Designing a minibinder against a Bartonella DUF2293 domain-containing protein

The target is a DUF2293 domain-containing protein from an unclassified Bartonella.

Target sequence: MTTKRNETHSKILTKLFPAIPFIDAEAIKEAVTAKHLRKFPPSIAIWLAAIAYIRHSYTDYDQLRDDGYDRDSALHFVRDSINETLTIWRSSRYLEDDEEQQLI

Starting binder sequence: SKSALEELLEELEEQLEELEEEIEELKEEVEKSGSAALKRLLEDYEDDYEDLKDEMKFVRKEIEREAEEQ

Computed backbone of the complex, before any changes:
């Protein structure tokens, strides 16, 4: 039985990412059911799950971390790749620069 | 009265505190069991914790933009 929260997640996901492939959408809908995300406002939960999914699935983030880059450095290297995926999905929202996240 | 963004930020602050507690509990479970599945879950929680902090920075900037538009 699908809960009201799951229906809300699906609606938000489709609205945020109108061109997301089915396979990617299904993965994010599964990831967003994580226990620690259940308490977040649904739009926040979807965004967090989506960004984590893209980071691990469509960027070199994991390889950079394995090569010894810290999280902030790896994120700076892959931010454009994340935004490229968001563009392909026709996202209404993108990652923005932050002074604390600037590369040195 | 508070704006919608200020209410959201307060909710996210509460969620961040709860996530910290959940992370500490999960660390204890990982230490007890050594479970590879729990270690992966802990990594996901810690990544989401840091991503939530980034989201809170975004919300704070939006609050500042609203105030400047006043």
């Amino acid at each position: 039985m699908t809960t009201k929260r799951n229906e809300t997640h699906s609606k938000i996901l489709t609205k945020l990412f109108p061109a997301i492939p089915f396979i990617d959408a299904e993965a994010i809908k599964e990831a967003v059911t994580a226990k620690h995300l259940r308490k977040f406002p649904p739009s926040i939960a979807i965004w967090l799950a989506a960004i984590a999914y893209i980071r691990h699935s469509y960027t070199d983030y994991d390889q950079l971390r394995d090569d010894g880059y810290d999280r902030d450095s790896a994120l700076h290297f892959v931010r454009d790749s994340i935004n490229e995926t968001l563009t392909i999905w026709r996202s209404s929202r993108y990652l923005e620069d932050d002074e604390e996240q600037q590369l040195i | 009265s508070k704006s919608a963004l200020e209410e959201l930020l307060e909710e996210l602050e509460e969620q961040l505190e709860e996530l910290e507690e959940e992370i500490e509990e999960l660390k204890e479970e990982v230490e007890k069991s050594g479970s590879a599945a729990l270690k992966r879950l802990l990594e996901d929680y810690e990544d989401d914790y840091e991503d939530l902090k980034d989201e809170m920075k975004f919300v704070r900037k939006e609050i500042e933009r609203e105030a400047e538009e006043q």

All structures and changes in binding described here are predictions, not measurements.

The first mutant changes the binder's glutamate 43 to arginine and glutamate 64 to alanine, and it ranks far better than the start. Neither glutamate, both in helix 2, has a steady target contact, nor does Ala64. Arg43 forms a salt bridge with the target's Asp66 and lies against its Arg65 despite their like charges. The bridge is a plausible cause, though neither edit is tested alone. This mutant becomes the parent.

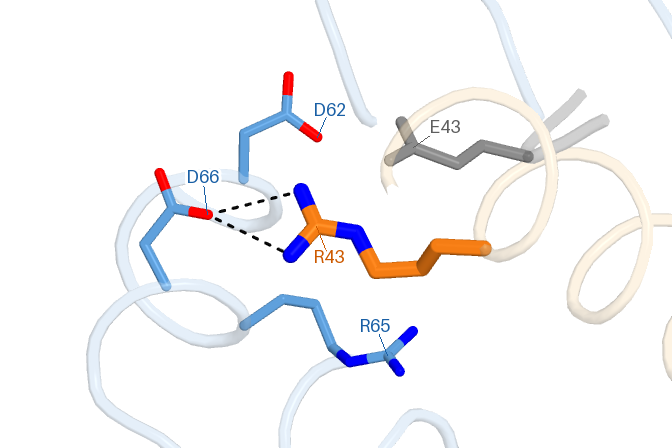
Glutamate 43 to arginine near target Asp62, Arg65 and Asp66, with the old side chain gray, the new one orange and target residues blue. In every panel, a dashed line is a polar contact in that particular model; the text follows the consensus of the predictions, so the two can differ.

Aspartate 44 to leucine with glutamate 55 to histidine is predicted to bind much more weakly. Position 44 only grazes the target either way. His55 still touches target Ile44, but offers Arg93 a hydrogen bond in place of a salt bridge. Helix 1 also loses contact with target Pro41. The parent stays.

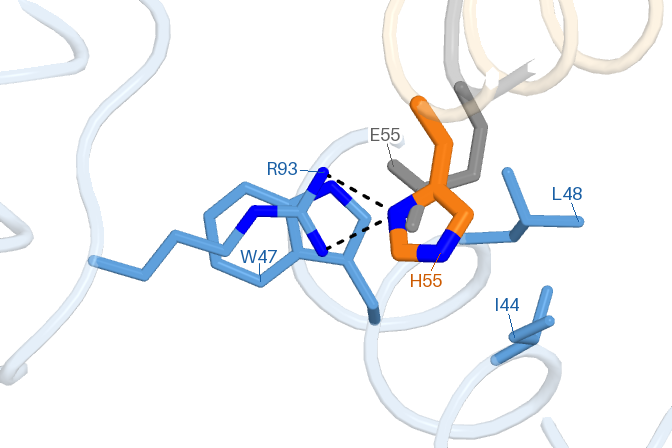
Glutamate 55 to histidine, with target Ile44, Trp47, Leu48 and Arg93.

Changing aspartate 47 to glutamate and aspartate 48 to tryptophan ranks far worse. Glu47 keeps the bonds to target Tyr61 and Arg65 and reaches Arg55, but leaves Arg71. Trp48 rests against target His36 without the aspartate's hydrogen bond. These helix 2 sites may suit short side chains.

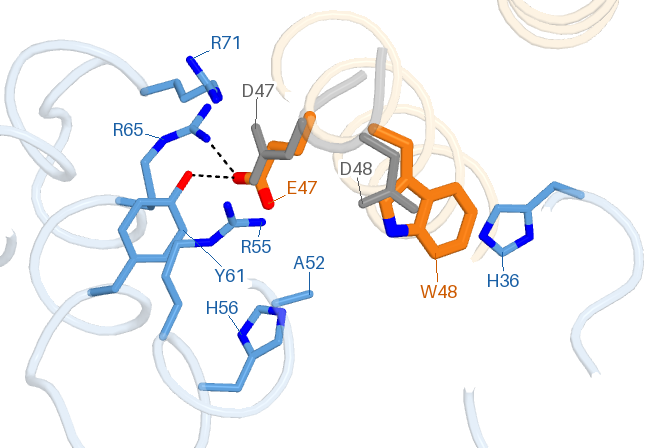
Aspartate 47 to glutamate and aspartate 48 to tryptophan, with target His36, Arg55, Tyr61, Arg65 and Arg71.

Aspartate 54 to glycine, together with lysine 61 to glutamate, is predicted to stabilize the complex. Position 54 gives up its salt bridge with target Arg71, while the binder's Asp47 gains one. Lys61 only brushes target Gln101, and Glu61 has no steady contact. The binder's Asp51 newly touches target Leu48, and its Glu55 hydrogen-bonds to Trp47, so the benefit may be indirect. Both edits carry into the new parent.

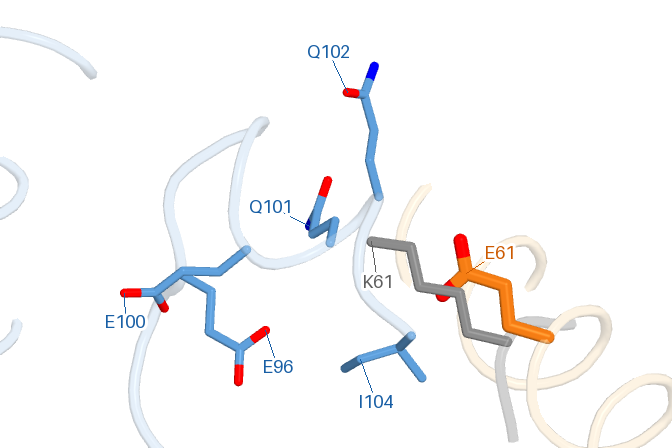
Lysine 61 to glutamate, with target Glu96, Glu100 and Gln101.

The next mutant, glutamate 11 to glycine with arginine 43 to glutamate, is predicted to destabilize the complex greatly. In helix 1, Gly11 loses the contact with target Pro41. Glu43 pairs with target Arg65, but the binder's bridges from positions 40 and 43 to Asp66 disappear. That acidic spot appears to favor positive partners, though the glycine may also contribute.

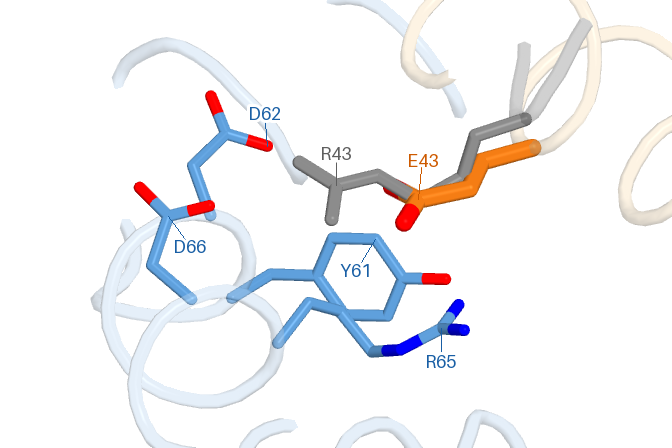
Arginine 43 to glutamate, with target Asp62, Arg65 and Asp66.

With aspartate 51 to tyrosine and leucine 52 to phenylalanine, the design ranks far worse and cannot be placed reliably on the target. In the parent, Asp51 bridges target Arg55 and Arg71, and Leu52 touches Phe40. The aromatic rings remove a charge and may crowd the middle of helix 2's binding face.

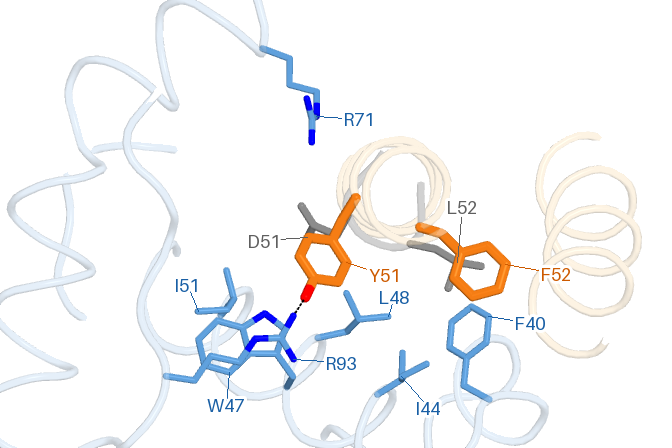
Aspartate 51 to tyrosine and leucine 52 to phenylalanine, with target Phe40, Leu48 and Arg71.

Leucine 8 to glutamate plus glutamate 61 to arginine is predicted to bind more weakly. Glu8 keeps the leucine's contact with target Pro41 and adds Ile44, but a charge is probably ill suited to this nonpolar patch. Position 61 has no steady contact in either form.

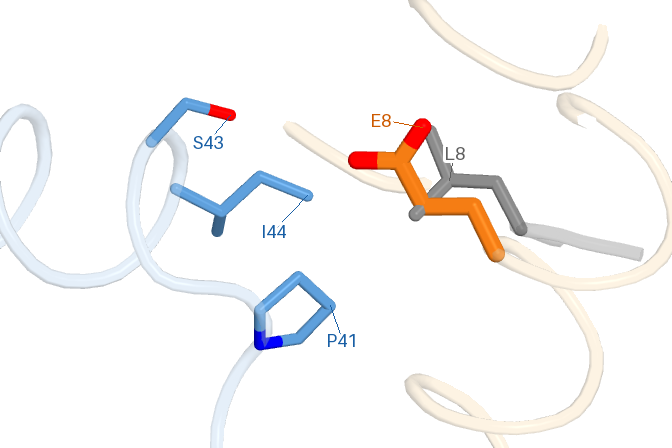
Leucine 8 to glutamate, with target Pro41, Ser43 and Ile44.

Arginine 40 to isoleucine and glutamate 55 to glycine together rank far worse. Ile40 cannot keep the salt bridges to target Asp62 and Asp66. Gly55 gives up the bonds to target Trp47 and Arg93 and only skims Phe40, Ile44 and Leu48. The binder shifts, moving helix 1 toward target Lys39 and Phe40. This pairing cannot show which edit is responsible.

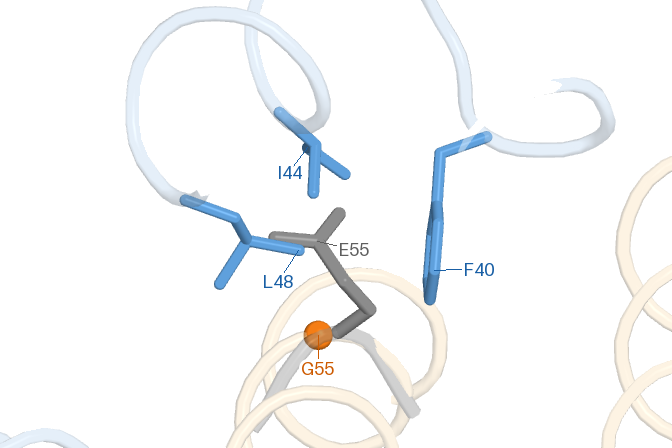
Glutamate 55 to glycine, with the old binder laid onto the new pose beside target Phe40, Ile44 and Leu48.

Changing leucine 8 to isoleucine and leucine 12 to isoleucine ranks worse. Ile8 adds target Ile44 to its Pro41 contact, while Ile12 leaves both for Phe40. The binder's Tyr45 also loses target His36. The side chains remain hydrophobic, so branching closer to the backbone may be what disturbs the fit.

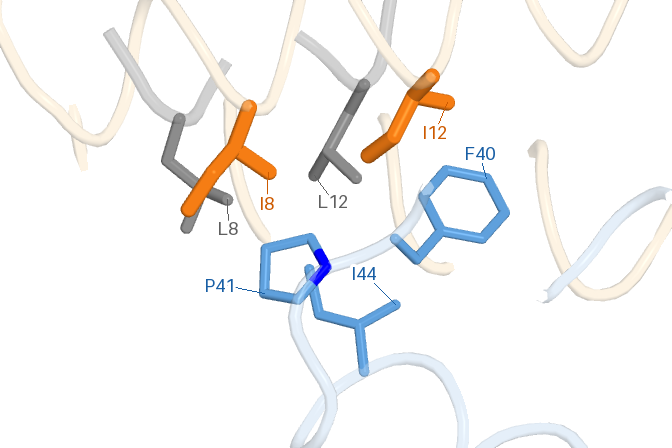
Leucine 8 to isoleucine and leucine 12 to isoleucine, with target Phe40, Pro41 and Ile44.

Much weaker binding is predicted for leucine 8 to arginine with arginine 43 to asparagine, and no dependable complex emerges. The edits put a charge where leucine meets target Pro41 and remove the charge that pairs with target Asp66. Either could be costly.

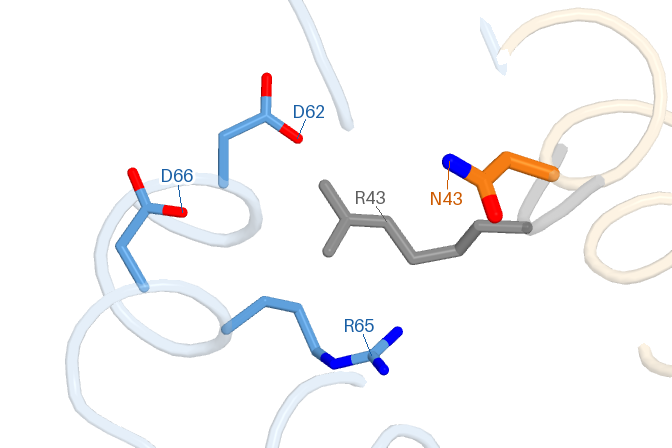
Arginine 43 to asparagine, with target Asp62, Arg65 and Asp66.

Glutamate 50 to aspartate with glutamate 55 to aspartate ranks far worse, and its placement is uncertain. The parent's Glu50 lies against target Arg71, while its Glu55 reaches Ile44, Trp47, Leu48 and Arg93. Aspartate keeps the charge but may hold it too near the nonpolar residues and too far from Arg93.

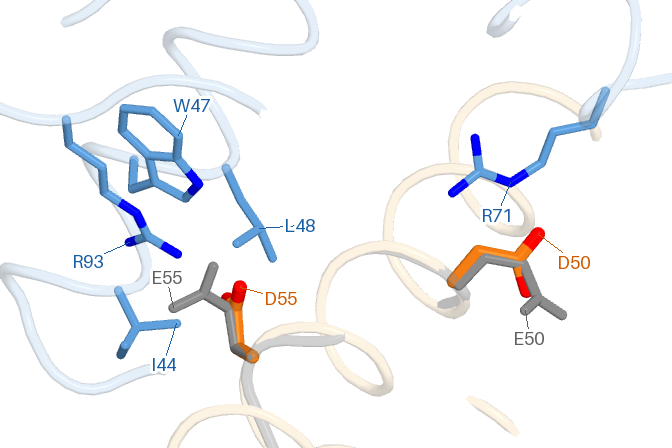
Glutamate 50 to aspartate and glutamate 55 to aspartate, laid onto the parent's pose beside target Ile44, Trp47, Leu48, Arg71 and Arg93.

Aspartate 44 to tyrosine and aspartate 51 to alanine are predicted to destabilize the complex greatly. Tyr44 makes fuller contact with target His56, but Ala51 loses the salt bridges to target Arg55 and Arg71. Leaving those arginines without this partner probably outweighs the added contact.

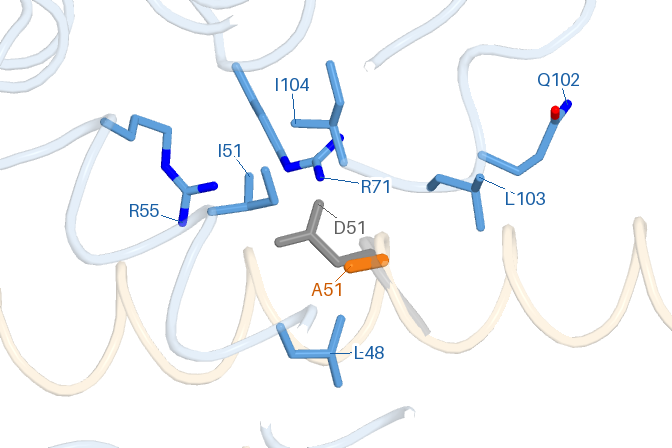
Aspartate 51 to alanine, with target Leu48, Arg55, Arg71 and Ile104.

The mutant with arginine 43 to glycine and leucine 52 to lysine ranks far worse, with no trustworthy binding position. Glycine removes the side chain that bridges to target Asp66, and lysine brings a charge to the site facing Phe40. Both are plausible liabilities.

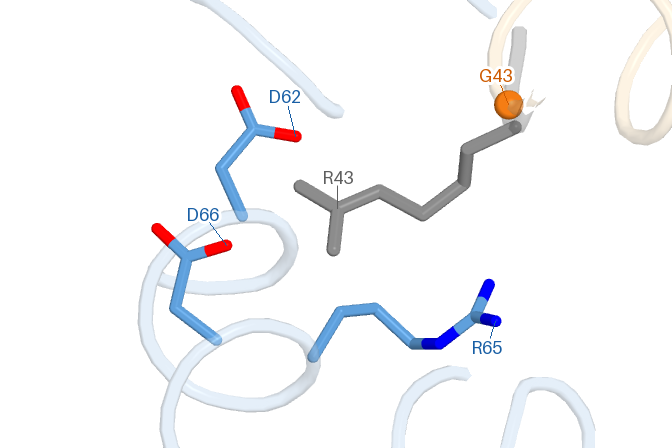
Arginine 43 to glycine, laid onto the parent's pose beside target Asp62, Arg65 and Asp66.

Glutamate 50 to aspartate, now with lysine 57 to arginine, is predicted to bind more weakly. Asp50 adds a salt bridge with target Arg71, and Arg57 loses a faint contact with Gln101. Binder contacts with target Pro41 and Leu48 also slip, but no clear cause stands out. The smaller setback suggests that Asp55 contributed to the earlier double aspartate result.

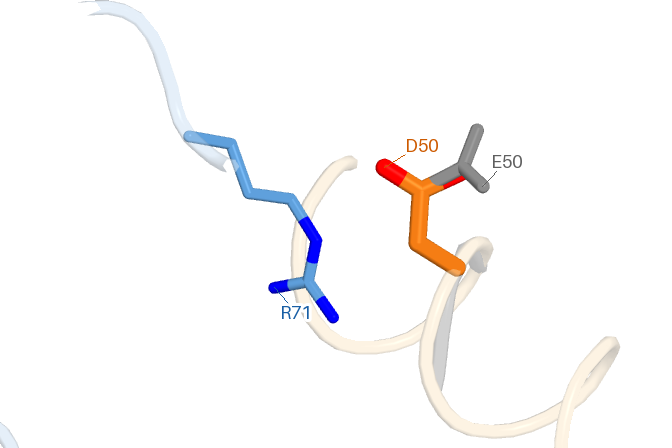
Glutamate 50 to aspartate, with target Arg71.

Leucine 19 to isoleucine with glutamate 50 to tyrosine ranks far worse. In helix 1, Ile19 loses the contact with target His36 and only grazes Phe40. Tyr50 still lies against target Arg71 but offers no opposite charge. The binder's Glu11 and Leu12 also leave target Pro41, suggesting a poorer seat for helix 1.

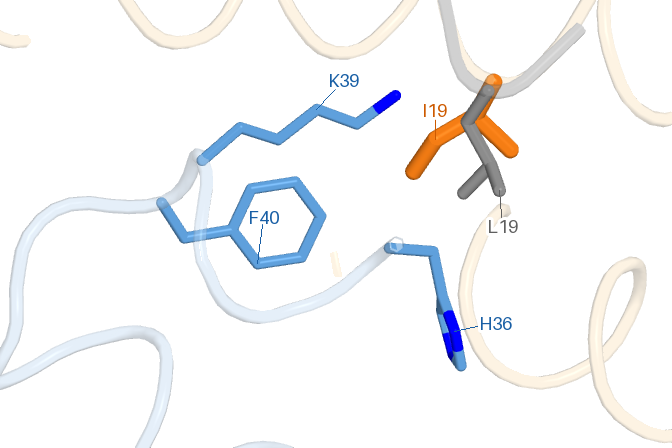
Leucine 19 to isoleucine, with target His36, Lys39 and Phe40.

For tyrosine 45 to methionine with aspartate 51 to asparagine, predicted binding is much weaker. Met45 keeps the contact with target His36. Asn51 still touches target Leu48, but replaces the salt bridges to Arg55 and Arg71 with a hydrogen bond to Arg71. Since asparagine nearly matches aspartate in shape, the charge seems to matter.

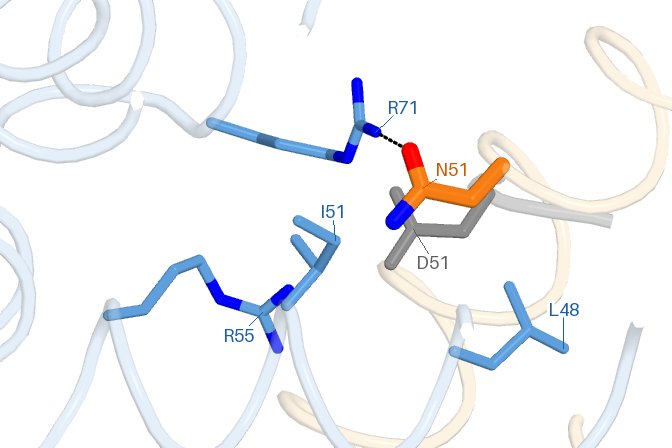
Aspartate 51 to asparagine, with target Leu48, Arg55 and Arg71.

Leucine 52 to valine with glutamate 55 to glycine is predicted to bind more tightly. Val52 touches target His36 as well as Phe40, while Gly55 again gives up the bonds to Trp47 and Arg93. The binder shifts: its Leu12 moves onto target Phe40, and its Gln15 hydrogen-bonds to the backbone of His36. Smaller side chains may let the helices settle differently. The earlier Gly55 mutant lacked both Arg40 and Val52, so either could explain the contrast. This mutant becomes the parent.

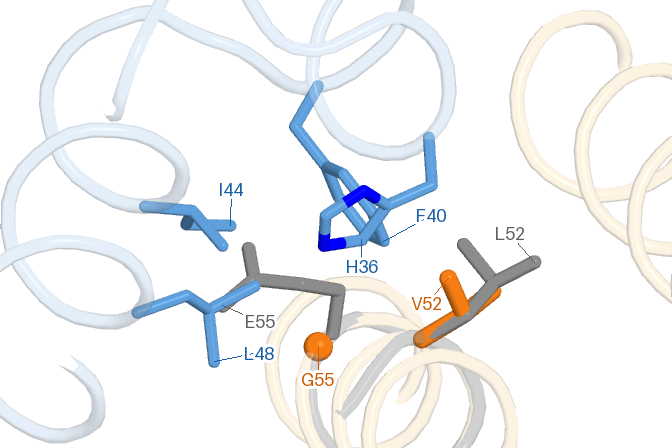
Leucine 52 to valine and glutamate 55 to glycine, with the old binder laid onto the new pose beside target His36, Phe40, Ile44 and Leu48.

Glutamate 18 to aspartate with aspartate 47 to isoleucine ranks far worse and yields no reliable complex. The parent's Glu18 has no steady contact, whereas its Asp47 bonds to target Tyr61, Arg65 and Arg71. Isoleucine cannot supply those polar interactions, making it the likelier cause.

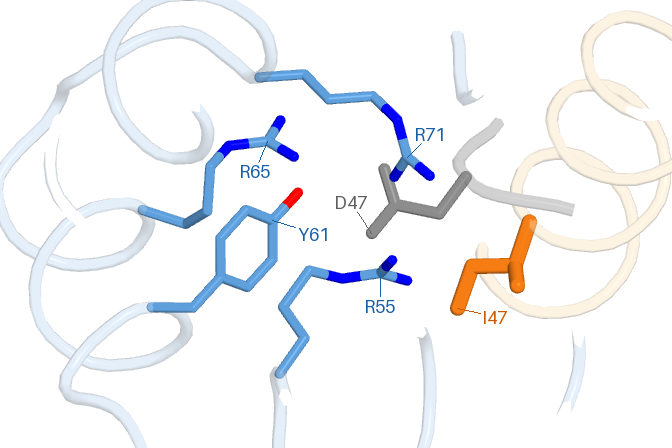
Aspartate 47 to isoleucine, with target Arg55, Tyr61, Arg65 and Arg71.

The best design is the parent carrying Arg43, Val52, Gly54, Gly55, Glu61 and Ala64. It ranks far better than the start, and its interface is predicted with confidence.

Final binder sequence: SKSALEELLEELEEQLEELEEEIEELKEEVEKSGSAALKRLLRDYEDDYEDVKGGMKFVREEIAREAEEQ

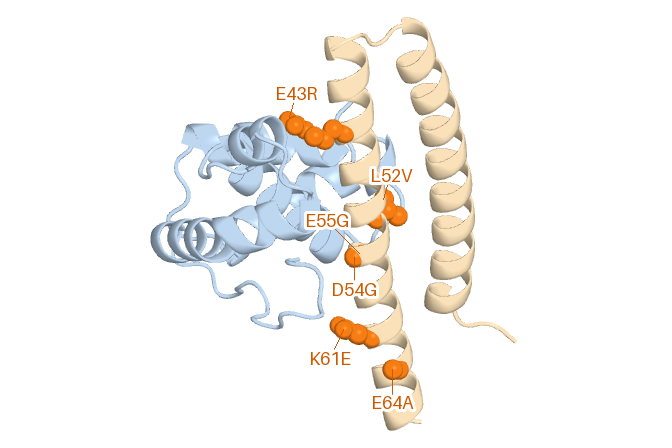
The whole final complex, with the target pale blue, the binder pale orange and side chains that differ from the start as orange spheres.

The predictions favor matched charges along helix 2: arginines at binder positions 40 and 43 facing target Asp66, aspartates at 47 and 51 facing Arg55, Tyr61, Arg65 and Arg71, and Glu50 beside Arg71. They favor nonpolar residues along the target's His36 to Trp47 stretch, namely the binder's Leu8, Leu12, Val52, Phe58 and Val59, with Gln15 and Asp48 against His36. Glycine at 55 is favored only in the design that also has Val52 and Arg40.

The predictions disfavor removing those charges, placing a charge at 8 or 52, adding aromatic bulk at 48 or 50 to 52, and swapping helix 1 leucines for isoleucine. Because every mutant combines edits, these preferences for single positions remain inferences.